Tuning a minibinder against a LytTR family regulator

An arginine reaches out from a loop of the target and meets two acidic side chains of the starting binder at once. It is the landmark of this site on a LytTR family transcriptional regulator from Murimonas intestini, where the strands mix tyrosines and aliphatic side chains with charged ones. Every structure and outcome here is computed, with no affinity measured.

Target sequence: MKVFVKENEKIREMEVVIRCSRMEPGINKLVNHIRQFSIQLPVWKDGEQYQIPLYQVYYLETVDGKTYVYTASDIYSSRETTAALEKQLEGSSLIRISRSCLLNLSCLKCVAPLGNHRLMATLKNGEKLIVGRTYIEPLKQRLK

Starting binder, 87 residues: EKYLEEILKILAEVKDEAGEELAEALAEMLDNPESQEANEKFWEAFKKFFEKHDEMADQLEDLLEKFLRRRRRRRYRRRRRRRRRRQ

A model of the two together, with the target as the first chain:
Amino acid sequence: MKVFVKENEKIREMEVVIRCSRMEPGINKLVNHIRQFSIQLPVWKDGEQYQIPLYQVYYLETVDGKTYVYTASDIYSSRETTAALEKQLEGSSLIRISRSCLLNLSCLKCVAPLGNHRLMATLKNGEKLIVGRTYIEPLKQRLK
Amino acid sequence: EKYLEEILKILAEVKDEAGEELAEALAEMLDNPESQEANEKFWEAFKKFFEKHDEMADQLEDLLEKFLRRRRRRRYRRRRRRRRRRQ
């Protein structure tokens, strides 16, 4: 596989071109990963707005009308609810794991049973989240 | 703090070893916010409690998530203060 990066100041939007003799499932998987890098989220901290790429987000959670965005380095807020973000980012690596929480599958290390009908999700930073009863089957389908 | 008080009230009503172990692990985790050992003890106690008390676990799930999320934000602010001092 050859990889080239060419800079051009007139480009307004990053382009990725995959040249292949034949389409195959591995290429589709690569395309989906590339799409995740193009997603930016407007977030707020200390009255300042930032744009952060989705791949930096571990999870998002809405509590009492306020949405928190958790990353490895910081916690930000969002003006969108998890319900709104779930719709806007359908097809991304985000998946709902509870009434209030969206998890980024890219940051998931493993899952383990927690009682009879729940999972404990362990993230790559060691944090643990509870996957609610009704969200287990969708999560398992995404993990296959 | 309000989530912790409600959690401990529910655990006290259980009146068994699993409830007592979880309450003790919560207290230890609060006293030792950076301790990996205390955190691991808490999650082991939590798993044991959920295995024995499925219905009570439903009542606790939301409260514990809110409690843990508040605790996480506190730890995060402490780490940010340390990074600023090292610069």

The landmark is target Arg118, and the binder meets the site with helices 3 and 4. Each candidate makes substitutions in the binder and is compared with the working design, the best one so far.

1. Q: Quick check on Lys47Gly/Arg73Phe: gain, loss, or wash? A: A predicted wash. In helix 3, Lys47 rests against target Leu114, which glycine only grazes. In helix 4, Phe73 keeps the arginine's contact with target Tyr68 and adds Tyr70 and Ile75. The changes may offset each other, and the starting binder remains the working design.

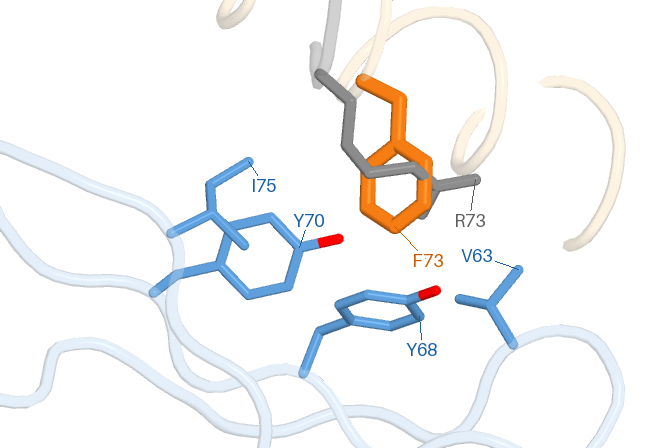
Arg73Phe beside target Val63, Tyr68, Tyr70 and Ile75, with the old side chain gray, the new one orange and target residues blue. These views use one predicted model apiece and draw its polar contacts as dashes; some don't hold up in repeat predictions, and the text doesn't count them.

2. Q: Is the Glu51Asp/Ala57Gln candidate predicted to bind more strongly? A: No, it appears comparable. Both positions only skim the target loop spanning Gly115 to Arg118, before and after. Binder Asp54 gains a hydrogen bond to target Asn116, while binder Phe50 loses contact with target Arg118. Neither substitution is kept.

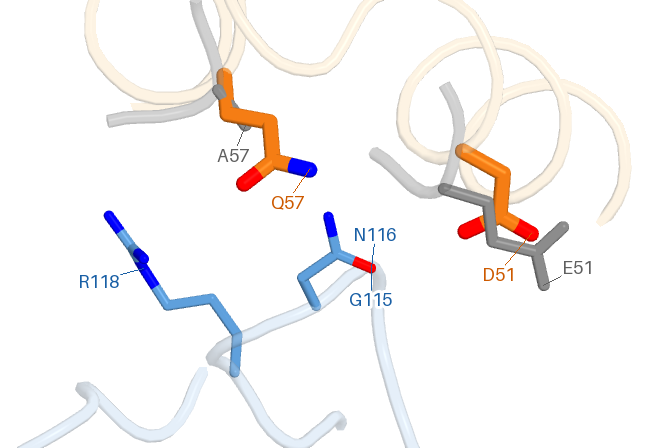
Glu51Asp/Ala57Gln with target Gly115, Asn116 and Arg118.

3. Q: Is Asn39Gln expected to increase affinity? A: No; no change is expected. Neither amide makes a lasting target contact from this helix 3 position, so the extra length probably has nothing to act on. Asn39 stays.

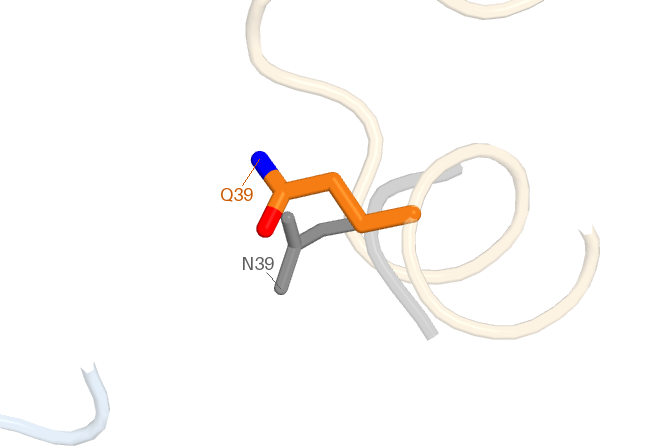
Asn39Gln, with no target residue near enough to draw.

4. Q: What's the likely effect of Lys47Leu/Glu61Arg? A: A large predicted loss in binding. In the working design, binder Lys47 touches target Leu114, and binder Glu61 forms a salt bridge with target Arg118 while lying against target Ile130. The candidate cannot be placed reliably and is dropped. Repulsion between two arginines is a plausible cause, though neither substitution is tested alone.

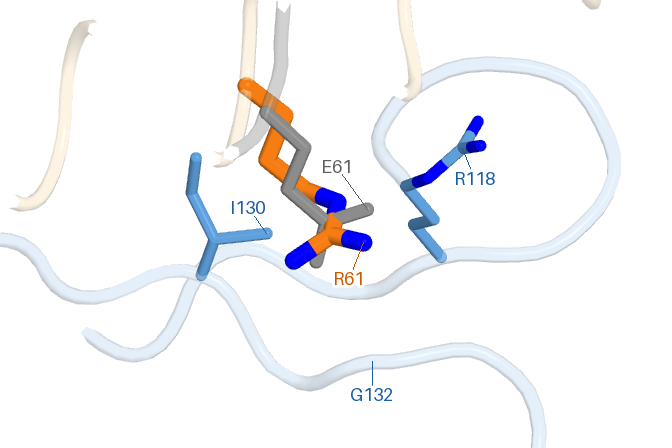
Glu61Arg laid onto the earlier design's pose, with target Arg118, Ile130 and Gly132.

5. Q: Arg84Asn would impair recognition of the target. True? A: Not true; predicted recognition stays steady. Near the end of helix 4, Arg84 only brushes target Asp46, and asparagine finds no stable partner, so there seems little to lose. Arg84 remains.

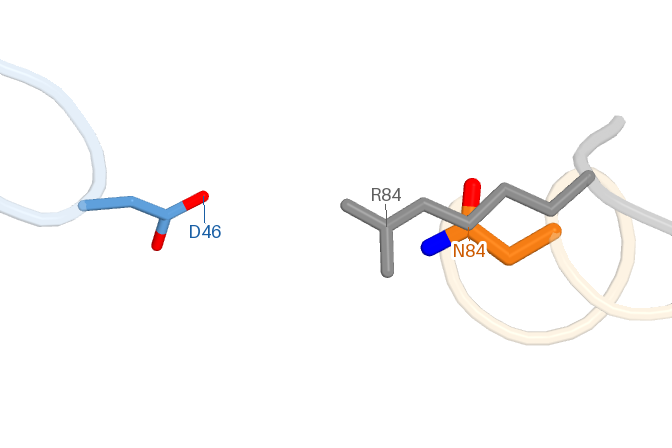
Arg84Asn with target Asp46.

6. Q: Arg73Met/Tyr76Arg: gain, loss, or wash? A: A large predicted loss. Binder Arg73 ordinarily lies against target Tyr68, and binder Tyr76 against target Asp74 and Ile75. Replacing both leaves no dependable bound arrangement, perhaps because this packing seats helix 4. The blame cannot be divided, and the pair is discarded.

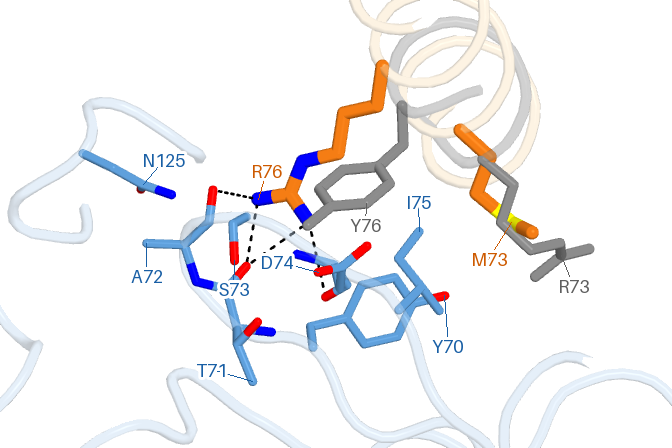
Arg73Met/Tyr76Arg with target Tyr70 through Ile75 and Asn125.

7. Q: Is the Arg72Tyr candidate predicted to bind more strongly? A: No, it appears comparable. In helix 4, Arg72 hydrogen-bonds to target Tyr59 and pairs with target Glu127. Tyrosine gives up those bonds but lies against target Tyr70, Ile75 and Glu127, apparently an even trade. Arg72 stays.

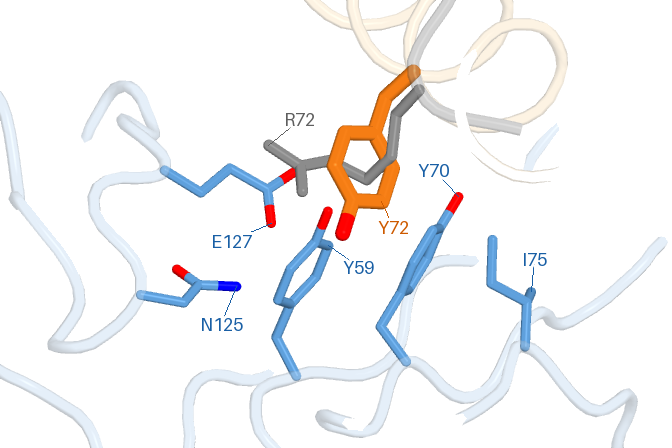
Arg72Tyr with target Tyr59, Tyr70, Ile75 and Glu127.

8. Q: Is Ala57Tyr expected to raise affinity? A: No; no change is expected. The ring leans on target Arg118, which alanine hardly reaches from helix 4. However, binder Phe50, Asp58 and Glu65 lose contacts with target Arg118, Arg133 and Ile130, respectively, which may cancel any benefit. Ala57 is retained.

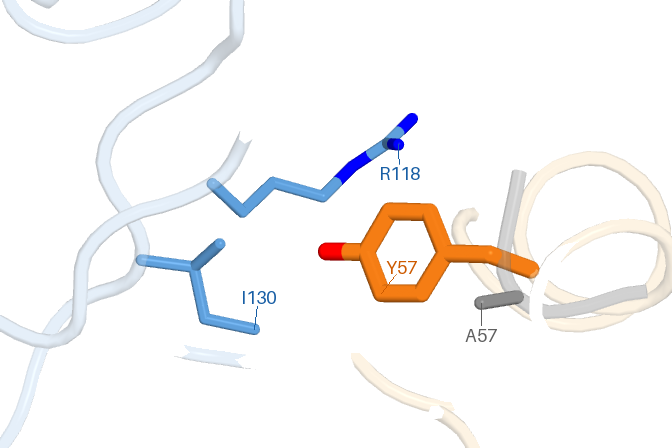
Ala57Tyr with target Arg118 and Ile130.

9. Q: What's the likely effect of Tyr76Phe? A: No real change in predicted binding. Phenylalanine preserves the packing against target Asp74 and Ile75 and adds target Ser73, suggesting that the hydroxyl is dispensable in this design. The working design keeps Tyr76.

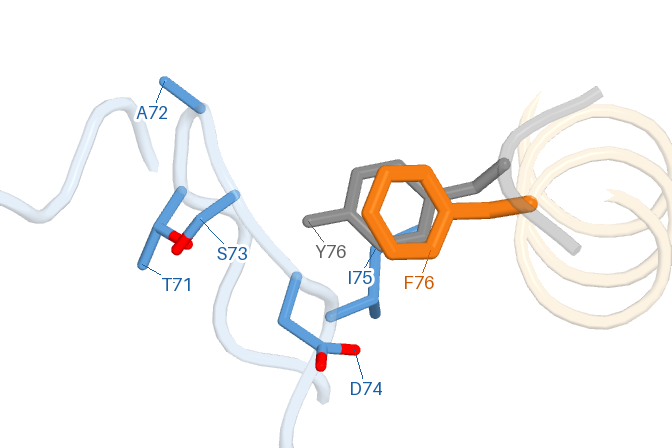
Tyr76Phe with target Thr71 through Ile75.

10. Q: Arg80Glu would impair recognition. True? A: Not true; recognition is predicted to improve. Late in helix 4, Arg80 pairs with target Asp74 but sits near the positive target Lys45. Glutamate forms a salt bridge with that lysine, and binder Arg83 takes over target Asp74. Turning repulsion into attraction seems to outweigh the new closeness to the negative target Asp46. This becomes the working design.

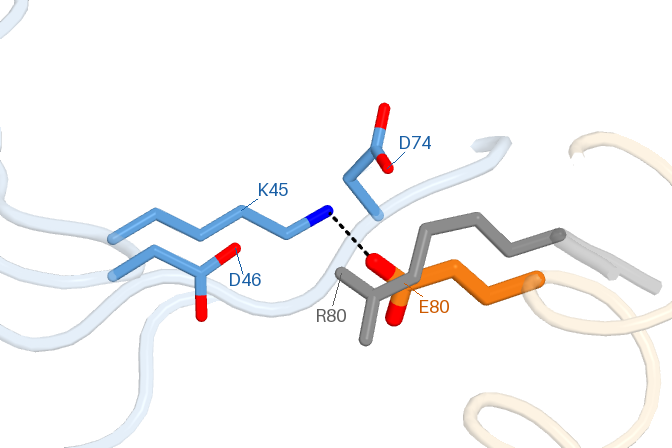
Arg80Glu with target Lys45, Asp46 and Asp74.

11. Q: Quick check on Lys47Ala/Arg69Glu: gain, loss, or wash? A: A large predicted gain. In helix 4, Arg69 forms a salt bridge with target Glu61 and a hydrogen bond to target Ser100. Glutamate instead hydrogen-bonds to target Tyr70 and touches target Val63, despite sharing a charge with nearby target Glu61. Ala47 mostly releases target Leu114, which binder Trp43 now contacts, and binder Glu51 gains a backbone hydrogen bond with target Asn116. A better overall fit may outweigh the charge penalty, but neither substitution can claim the credit alone. Both are carried forward.

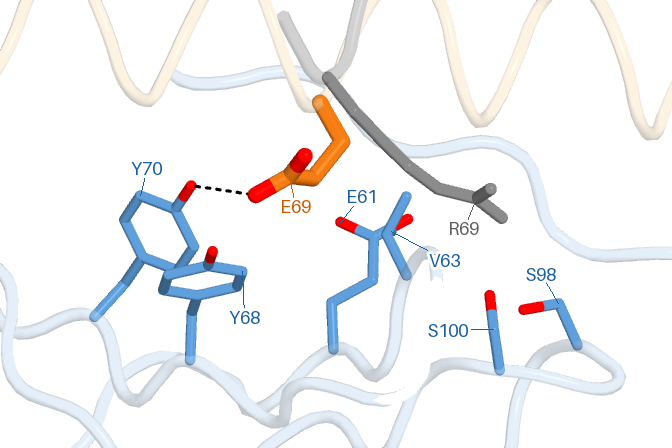
Arg69Glu with target Glu61, Val63, Tyr70 and Ser100.

12. Q: Is the Glu51Asp/Arg73Val candidate predicted to bind more strongly? A: No, it is predicted to bind more weakly. Asp51 keeps the backbone hydrogen bond with target Asn116 and adds another, while Val73 touches target Tyr68 and Ile75 as arginine does. Binder Arg77 comes near the like-charged target Lys66, but the substituted residues' own contacts do not explain the loss. The pair is dropped.

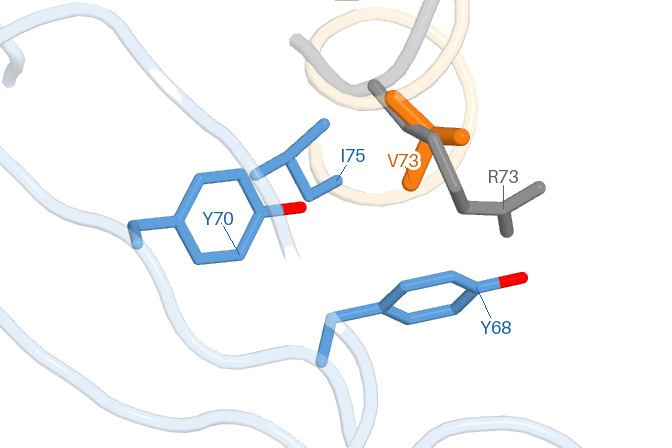
Arg73Val with target Tyr68, Tyr70 and Ile75.

13. Q: Is Phe50Asn expected to increase affinity? A: Yes, an increase is expected. In helix 3, Phe50 simply rests on target Arg118. Asparagine keeps that contact and hydrogen-bonds to the arginine and to the backbone of target Leu114 and Asn116. Loops often leave backbone groups free, which probably suits a small amide better than a nonpolar ring. Asn50 joins the working design.

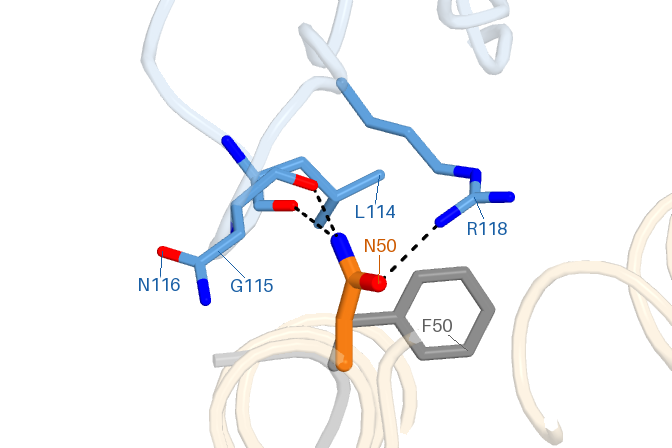
Phe50Asn with target Leu114, Gly115, Asn116 and Arg118.

14. Q: What's the likely effect of Asn39Gln/Glu65Gln? A: No real change in modelled binding. Position 39 goes from grazing target Lys128 to having no steady partner. In helix 4, Glu65 hydrogen-bonds to target Ser98 and Ser100 but sits near the acidic target Glu61. Glutamine sheds both the bonds and the repulsion and settles against target Ile130, plausibly breaking even. Neither is adopted.

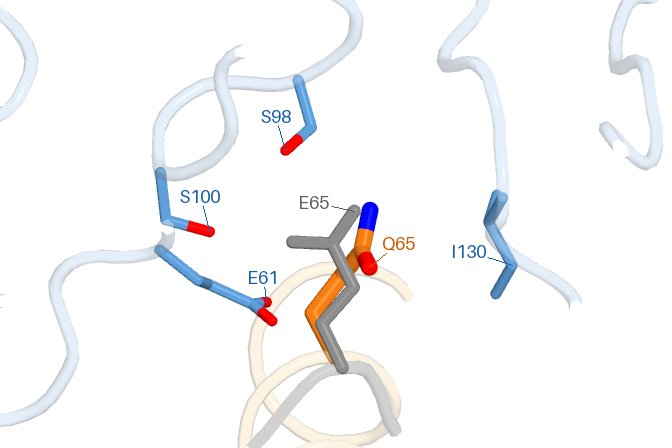
Glu65Gln with target Glu61, Ser98, Ser100 and Ile130.

15. Q: Glu17Pro/Arg73Val would impair recognition. True? A: True, weaker recognition is predicted. Position 17 has no steady target contact either way, although proline could disturb helix 2. Val73 again retains target Tyr68 and Ile75, but binder Glu69 loses its hydrogen bonds to target Tyr70. Two losses sharing valine cast suspicion on this short, branched residue, a poor helix former, without isolating it. Both substitutions are left behind.

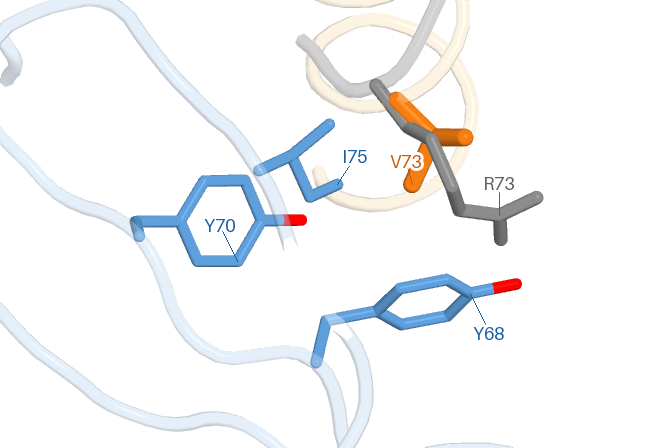
Arg73Val beside target Tyr68, Tyr70 and Ile75.

16. Q: Ala47Tyr: gain, loss, or wash? A: A predicted wash. Alanine now touches target Leu114, and tyrosine extends that contact to target Pro113 and Gly115. Covering more of this loop seems to add little, so Ala47 stays.

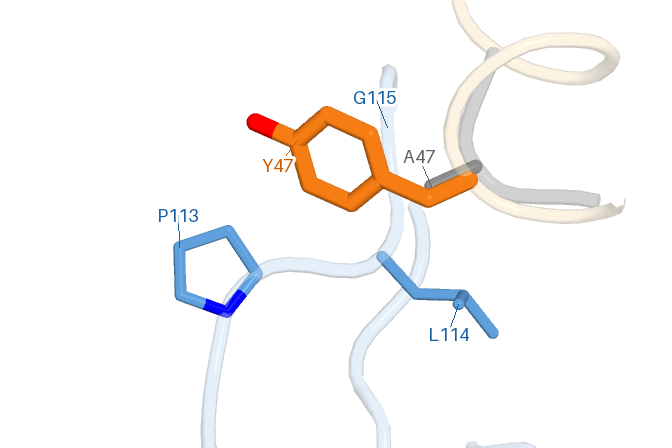
Ala47Tyr with target Pro113, Leu114 and Gly115.

17. Q: Is the Leu68Ala/Arg72Leu candidate predicted to bind more strongly? A: No, far weaker binding is predicted. In helix 4, Leu68 only brushes target Ile130, while Arg72 hydrogen-bonds to target Tyr59 and now pairs with target Glu61. The candidate has no trustworthy placement and is rejected. Leucine can make neither bond, yet tyrosine is tolerated at 72 in candidate 7, so lost reach, or lost support from Leu68, may matter more than charge.

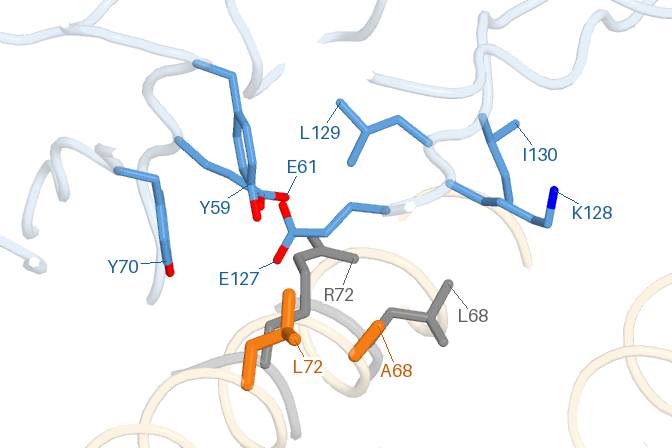
Leu68Ala/Arg72Leu with target Tyr59, Glu61, Glu127 and Ile130.

18. Q: Is Tyr76Ala expected to increase affinity? A: No; a large decrease is expected. Tyr76 now nestles against target Tyr70, Ser73, Asp74 and Ile75, hydrogen-bonding to target Asn125 and the backbone of target Thr71 and Ala72. Alanine retains only the Ile75 contact. Since phenylalanine is tolerated in candidate 9, the missing ring is the likeliest cause. Tyr76 stays.

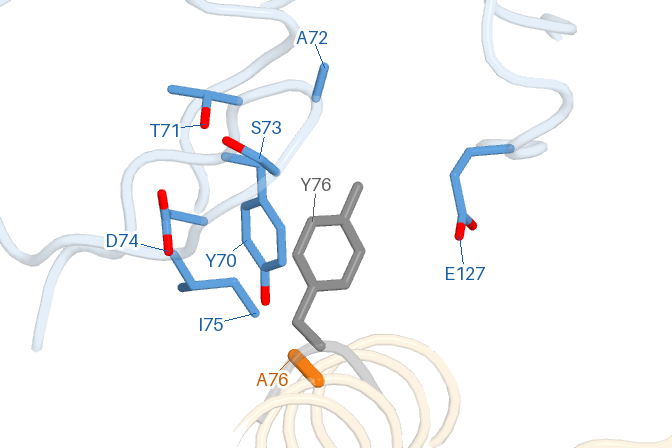
Tyr76Ala with target Tyr70 through Ile75 and Glu127.

The best design overall is candidate 13, which carries Lys47Ala/Phe50Asn/Arg69Glu/Arg80Glu. Its interface is modelled with confidence, and it is predicted to bind far better than the start.

Final sequence: EKYLEEILKILAEVKDEAGEELAEALAEMLDNPESQEANEKFWEAFAKFNEKHDEMADQLEDLLEKFLERRRRRRYRRRERRRRRRQ

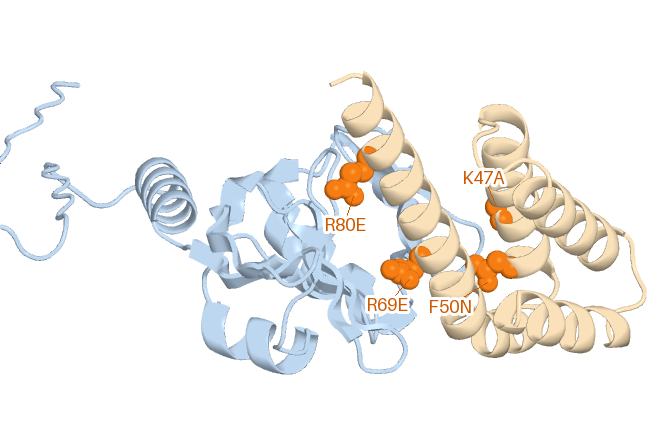
The whole final complex, with the target pale blue, the binder pale orange and side chains that differ from the start as orange spheres.

Around target Arg118, the predictions favor polar partners: a small amide at binder position 50 for the loop backbone, and acids at 54, 58 and 61 for target Arg118 and Arg133. Nearby, binder Trp43, never itself varied, covers target Leu114, Met120 and Ile130. Binder position 47 accepts either alanine or tyrosine.

Along helix 4, they favor an aromatic ring at 76, a long polar or aromatic side chain at 72 and 73, and glutamate at 80 facing target Lys45, with binder Arg83 serving target Asp74. Glutamate at 69, bonded to target Tyr70, is favored together with alanine at 47.

The predictions argue most clearly against stripping the ring from binder position 76. With less certainty, because these substitutions come in pairs, they also disfavor arginine at 61, valine at 73, and shortening 68 and 72 together.